How does a protein take hold of a surface where greasy and charged side chains sit side by side? Nonpolar groups gain from being covered, while charged groups give up water reluctantly and usually need a partner in return. That is the problem posed by our target, a type II toxin-antitoxin system HicA family toxin from an unclassified Dyadobacter, and our binder is a nanobody. The structures are computed, and every change in binding is a prediction rather than a measurement.

The target sequence, possibly one domain of the protein: MIVPSDLTGKELLKLCSRHFGYEKTRQVGSHIRATTTINGQHHITIPDHKPIKTNTLRGIVKDIAEHFGKDPKYISEVLFG

The starting nanobody: EVQLVESGGGVVQPGGSLRLSCVASRIPVSLNLMAWYRQTPGNQRDWLATIFPDGDTLYADSVKGRFTVSRDNAKNTVYLQMNSLRPEDTALYYCRDIRNNYWGQGTLVTVSS

The predicted pose of the binder on its target:
């Protein structure tokens, strides 16, 4: 799947919040823990420094996709499309 | 300001049906992730159902097969059709605009014999 190469952790958090109901529940150093209760409770960890590496971003997208029972391409289209 | 107004709650006997409505202002329900939640006293709000902008839907296991979320884009309204109601469905029901994190004031559903 194609993901942006210049996305920050805060920008990803905002997109995940707006489209999948994730909310920041805590921060440990440069990592944000965000949680949604939509389709059950699910947590993701978002790096909050420099743009997110594309392989890390793909991993986060796949994790969200697995939770919602959706294709990763669907998730990336909704978030970045 | 965004406003969500729920209605359609009431008292119904077990096995009965109700249809809840959530009328939105200043946001198009068709562009936002919209969801229904419910809350009993002393507890957090429980997620029940979600409708995505593309029309796809998701349901909590506790209501799957009994509840249906839908929308009417022309009326800017989201619905929750509740069938086969049980006493444990008694709660205050909320509509939520996920994109903007707005909640309605809730509509009370009481299921009792």
């Amino acid at each position: 799947m194609i993901v942006p190469s210049d996305l920050t952790g805060k920008e990803l958090l905002k997109l995940c919040s707006r489209h999948f109901g994730y909310e920041k529940t805590r921060q440990v150093g440069s990592h944000i823990r965000a949680t949604t209760t939509i389709n059950g409770q699910h947590h993701i960890t978002i790096p909050d420094h420099k743009p997110i590496k594309t392989n890390t971003l793909r991993g986060i997208v796949k994790d969200i996709a697995e939770h919602f029972g959706k294709d990763p391409k669907y998730i990336s289209e909704v978030l970045f499309g | 300001e965004v406003q969500l107004v729920e209605s359609g709650g009431g008292v119904v006997q077990p096995g009965g049906s109700l249809r809840l409505s959530c009328v939105a202002s200043r946001i198009p329900v068709s562009l936002n992730l919209m969801a229904w939640y419910r809350q009993t006293p002393g507890n957090q709000r429980d997620w029940l159902a979600t409708i995505f902008p593309d029309g796809d839907t998701l349901y909590a296991d506790s209501v799957k097969g009994r509840f249906t979320v839908s929308r009417d884009n022309a009326k800017n309204t989201v619905y929750l059709q509740m069938n086969s109601l049980r006493p444990e469905d008694t709660a205050l029901y909320y509509c939520r605009d996920i994109r903007n994190n707005y909640w309605g004031q809730g509509t009370l559903v009481t299921v009792s014999s």

Numbering runs sequentially along each chain, with no antibody scheme. On the target, helices present R18, H19, F20, F68 and Y74, a loop carries I38 and N39, another carries K70, and a strand supplies E23. The nanobody meets them with its three CDR loops and with framework residue W47, which rests against I38 and N39. Each mutant is made from the running best, initially the starting design, and compared with it.

## Mutant 1: I98Y

We begin with I98Y in the binder's CDR3, and the calculation strongly disfavors it. The isoleucine lies against target I38, one branched hydrocarbon on another. With tyrosine, the complex cannot be modelled reliably, so we have no new contacts to read. A long ring with a polar tip may simply not fit here.

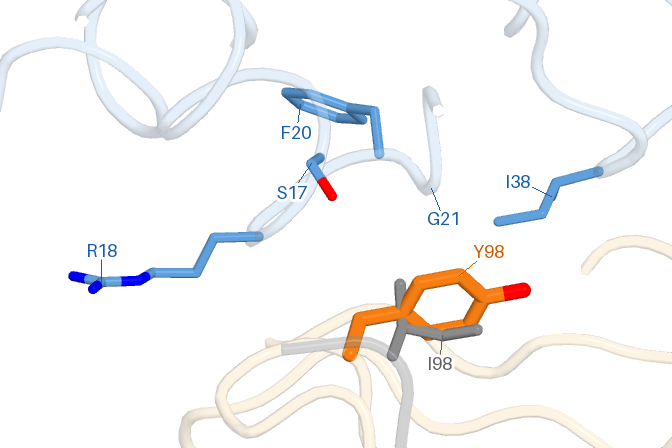
I98Y near target F20 and I38, with the old side chain gray, the new one orange and target residues blue. These views use one predicted model apiece and draw its polar contacts as dashes; only those that persist from model to model count as bonds in the text.

## Mutant 2: L33D and R99Q

Combining L33D in CDR1 with R99Q in CDR3 is expected to give a much weaker binder. Binder L33 covers target F20, while binder R99 lies along target R18 despite their shared positive charge. The mutant has no dependable placement. A carboxylate against a phenyl ring is a plausible cost, but we cannot divide the blame between the mutations.

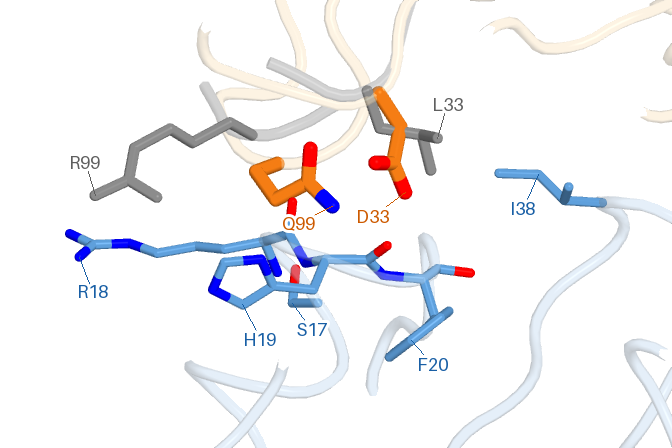
L33D and R99Q laid onto the earlier pose, near target R18, H19 and F20.

## Mutant 3: D56L and R96K

With D56L in CDR2 and R96K in CDR3, the modelled interaction gets stronger. Binder D56 had a salt bridge with target K70; leucine now rests against that same residue. Binder K96 keeps the salt bridge that arginine made with target E23, and binder F52 loses its contact with K70.

How could giving up a salt bridge be tolerated? Lysine has a hydrocarbon stem that leucine can cover, and exposed ion pairs often yield little once the displaced water is paid for. That is an inference, and neither mutation is tried alone. Both carry forward in the new running best.

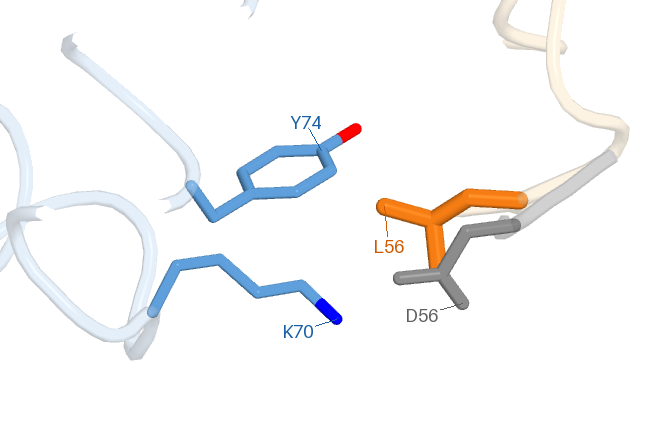
D56L beside target K70 and Y74.

## Mutant 4: L58F

L58F, in CDR2, comes out far behind in the prediction. The binder's leucine touches both N39 and F68 of the target, and with phenylalanine the binding geometry is uncertain. Both side chains are nonpolar, so shape is the likely issue: a broad, rigid ring may not settle where leucine does.

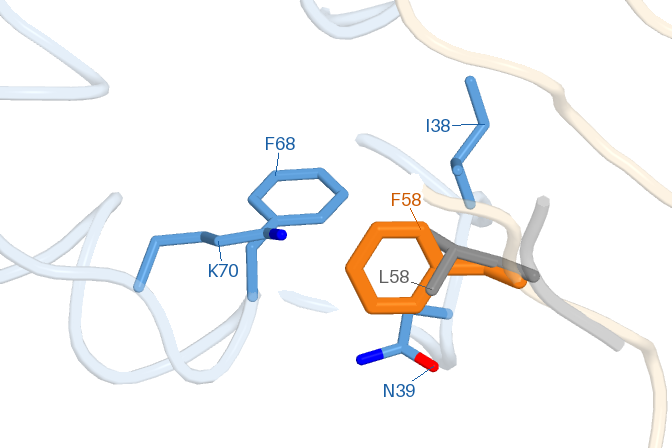
L58F among target I38, N39, F68 and K70.

## Mutant 5: F52L

Now the opposite exchange, F52L in CDR2, which is predicted to be very harmful. Binder F52 sits against target F20, ring to ring. Leucine keeps the greasiness but loses the flat aromatic face, and no convincing complex emerges. Taken with the previous mutant, this suggests that hydrophobic residues are not interchangeable here.

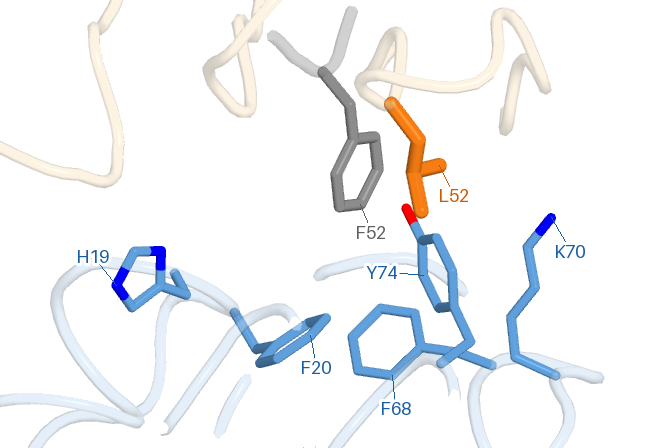
F52L near target H19, F20 and F68.

## Mutant 6: R99N

R99N by itself is heavily disfavored by the calculation. Binder R99 is close to target R18, so we might expect relief from removing a positive charge. Instead, the model cannot place the mutant with confidence. Arginines can lie against one another through their long stems and flat ends, and that contact may be worth more than the repulsion costs.

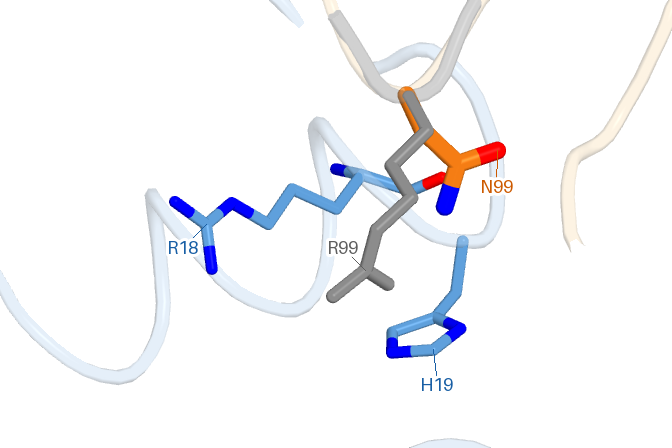
R99N laid onto the earlier pose, beside target R18 and H19.

## Mutant 7: N32V and L58F

Pair N32V in CDR1 with L58F, and the modelled interaction gets much weaker. Binder N32 has no persistent contact with the target, whereas L58 meets target N39 and F68. The mutant's position is unresolved. Since L58F alone does the same, we learn only that valine does not rescue it.

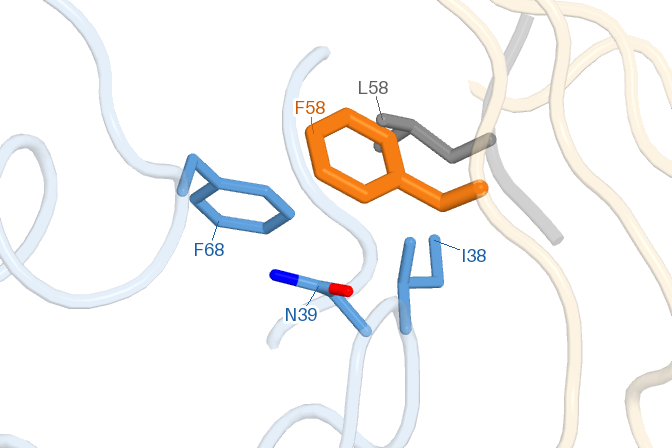
L58F with target I38, N39 and F68.

## Mutant 8: P53I

P53I, in CDR2, is expected to be a far weaker binder. The proline makes no lasting target contact and the mutant yields no trustworthy arrangement, so contacts do not explain this. Proline restricts the backbone, and here it may hold its binder neighbours F52 and D54 in position.

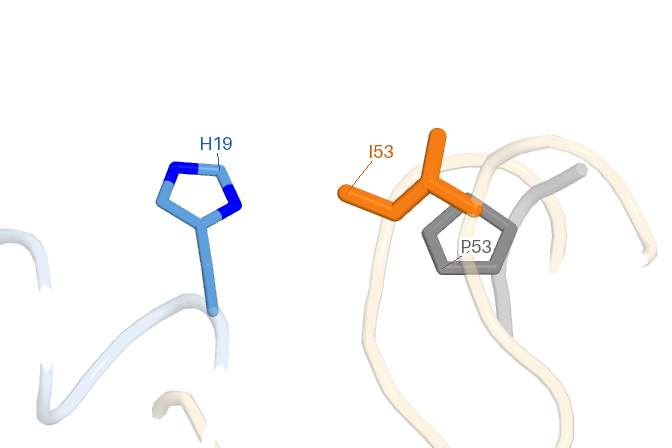
P53I near target H19.

## Mutant 9: L58F and R99N

Together, L58F and R99N come out far behind in the prediction. They replace the leucine against target N39 and F68 and the arginine alongside target R18. As with each mutation alone, no reliable complex is found, and there is no sign that one compensates for the other.

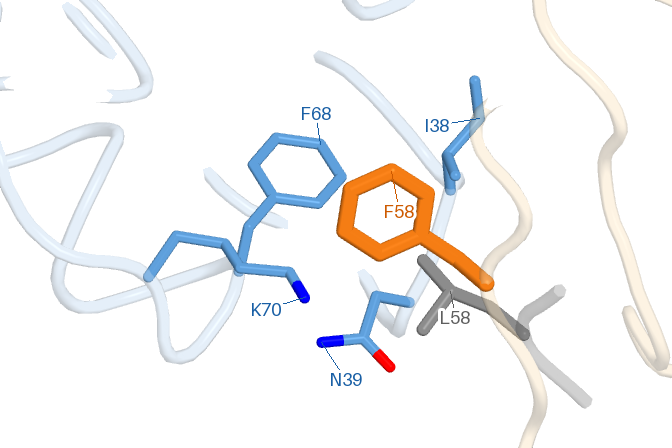
L58F near target N39, F68 and K70.

## Mutant 10: D54N

D54N, in CDR2, is predicted to be severely harmful. Binder D54 hydrogen-bonds to target Y74. Asparagine is almost the same size, yet the mutant's placement is doubtful. A charged carboxylate generally accepts a hydrogen bond from a tyrosine hydroxyl better than a neutral amide does, which may be the difference.

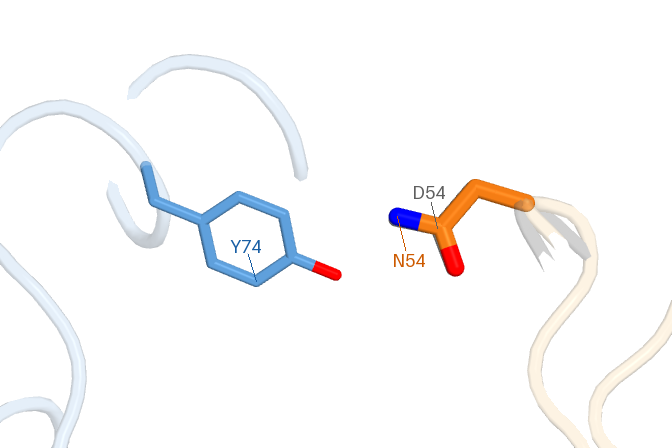
D54N laid onto the earlier pose, beside target Y74.

## Mutant 11: L31R

L31R, in CDR1, is expected to be a stronger binder. Neither the leucine nor the arginine touches the target consistently, so the contacts offer no explanation. Arginine might suit a water-exposed position or alter how the loop sits, but that is conjecture. L31R joins D56L and R96K in the running best.

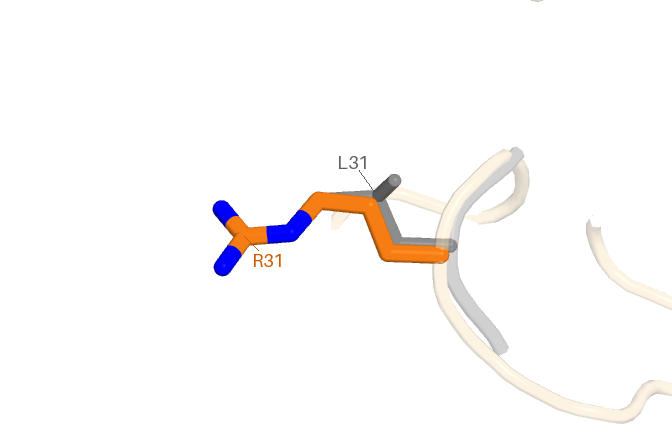
L31R, with no target residue close enough to be drawn.

## Mutant 12: F52L and L58F

The calculation strongly disfavors F52L combined with L58F. The binder's phenylalanine at target F20 and its leucine at target N39 and F68 trade identities, leaving no credible model of the complex. The loop's composition is unchanged, so what seems to matter is where each shape sits.

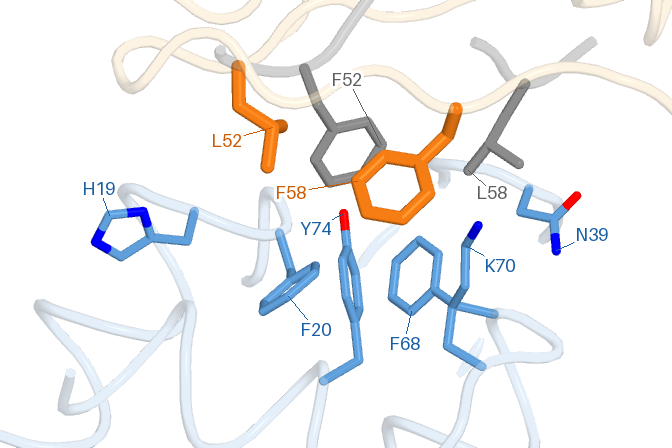
F52L and L58F near target F20, N39 and F68.

## Mutant 13: L56K and N101Y

With L56K in CDR2 and N101Y in CDR3, the modelled interaction gets far weaker. In the running best, binder L56 leans on both K70 and Y74 of the target, and binder N101 only grazes target E23. The mutant cannot be positioned reliably. Lysine beside K70 could be repelled, though the new tyrosine may also contribute.

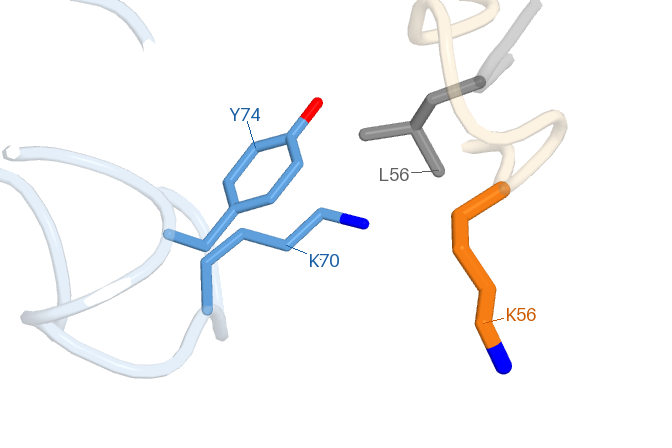
L56K beside target K70 and Y74.

## Mutant 14: R99N

R99N, now made in the binder carrying R31, comes out far behind in the prediction. The long side chain lying against target R18 is again shortened, and again the geometry is uncertain. The extra arginine in CDR1 apparently cannot stand in for this one.

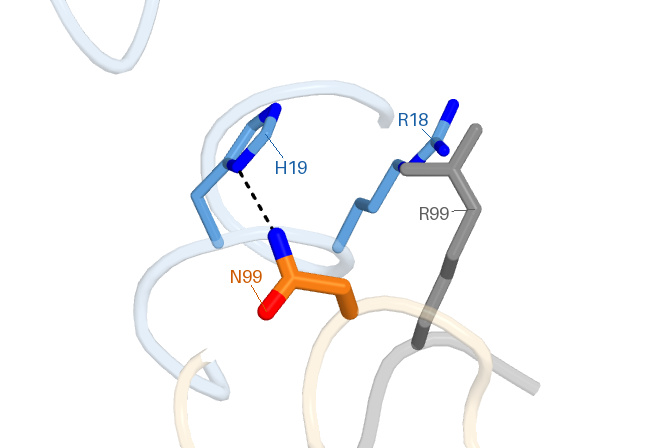
R99N near target R18 and H19.

## Mutant 15: L33T and L58T

L33T with L58T is expected to be a much weaker binder. This time we can read the new contacts. Binder position 33 exchanges its contact with target F20 for a hydrogen bond to the backbone of target H19. Binder T58 no longer reaches target F68 and only brushes N39. Binder R99 gains a backbone-to-backbone hydrogen bond with target R18.

The added hydrogen bonds apparently do not repay the lost cover over two aromatic rings, although we cannot say which threonine costs more.

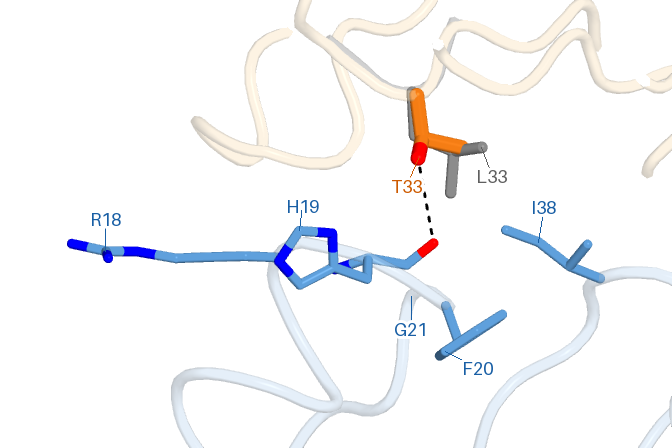
L33T near target R18, H19 and F20.

## Mutant 16: L56V and I98K

L56V together with I98K is predicted to be very harmful. Valine shortens the binder side chain touching target K70 and Y74, and lysine brings a charge to the one touching target I38. No dependable complex results. Either could be responsible, though both tyrosine and lysine at 98 depart from the compact, nonpolar shape that I38 seems to suit.

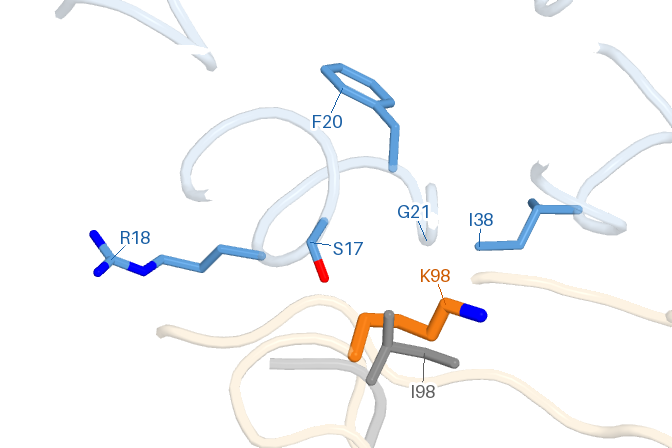
I98K near target R18, F20 and I38.

## Mutant 17: D54N

D54N, on the current running best, is sharply disfavored by the calculation. Here the binder's aspartate both hydrogen-bonds to target Y74 and rests against it. The amide once more leaves the placement in doubt, consistent with a preference for the carboxylate itself.

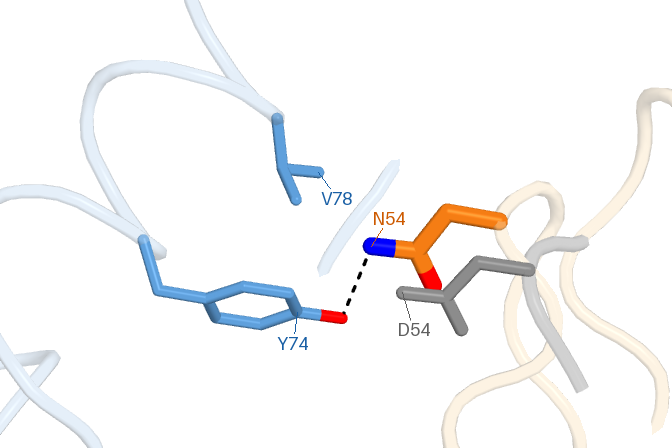
D54N near target Y74 and V78.

## Mutant 18: L33R

With L33R, the modelled interaction gets much weaker. The binder's leucine lay against target F20; the arginine instead hydrogen-bonds to the backbone of target V78 and L79, with the nanobody docked differently. Those bonds belong to another arrangement and add nothing to the original one. Like the aspartate and threonine mutants, this suggests that F20 needs a nonpolar partner.

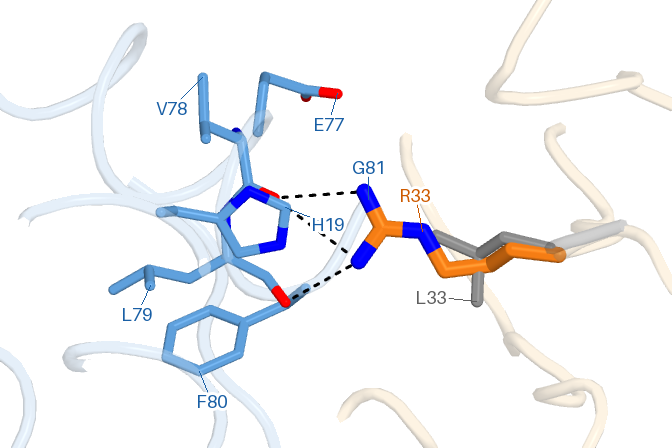
L33R near target V78 and L79, with the old binder laid onto the new pose.

## Mutant 19: D54Y and R99D

D54Y with R99D comes out far behind in the prediction. Tyrosine replaces the binder's carboxylate at target Y74, and aspartate puts an opposite charge near target R18. That pairing looks attractive on paper, but the model finds no convincing complex. Both positions already respond badly to asparagine, so we cannot single out either mutation.

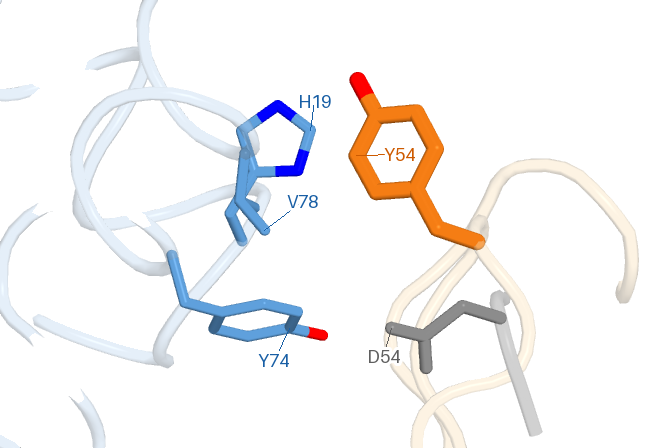
D54Y near target H19, Y74 and V78.

## What this target wants

The overall best is mutant 11, carrying L31R, D56L and R96K. It is expected to be a much stronger binder than the start, and its modelled interface is moderately confident.

Its sequence: EVQLVESGGGVVQPGGSLRLSCVASRIPVSRNLMAWYRQTPGNQRDWLATIFPDGLTLYADSVKGRFTVSRDNAKNTVYLQMNSLRPEDTALYYCKDIRNNYWGQGTLVTVSS

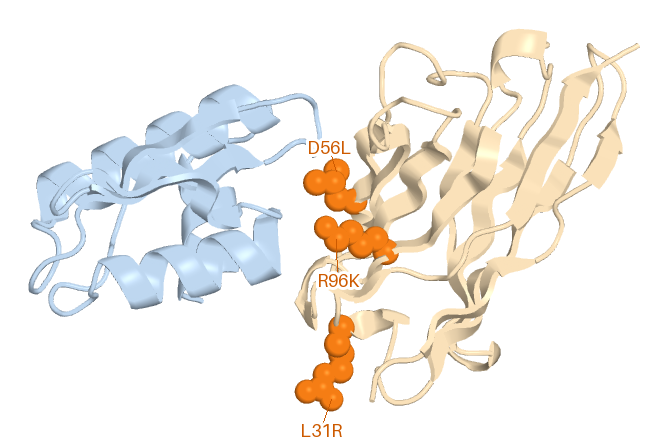
The final complex, target pale blue and binder pale orange, with side chains that differ from the start as orange spheres.

The predictions favor closely fitted nonpolar contacts. Target F20 is covered by binder L33 and the aromatic F52, and target N39 and F68 by L58. Target I38 is met by I98, along with W47 and T50, which were never varied. Leucine at binder 56, against target K70 and Y74, is favored together with lysine at 96, which keeps a positive charge on target E23.

They also favor aspartate at binder 54 for the hydrogen bond to target Y74, and arginine at 99 alongside target R18, despite the like charges. Away from direct contact, they prefer proline at 53 and arginine at 31, for reasons the contacts do not reveal.

What the predictions discourage is polar side chains at 33, rings at 58 or 98, loss of the ring at 52, and shortening of R99. At this site, a new hydrogen bond or a neater pairing of charges appears to be a poor trade for a side chain that already fits.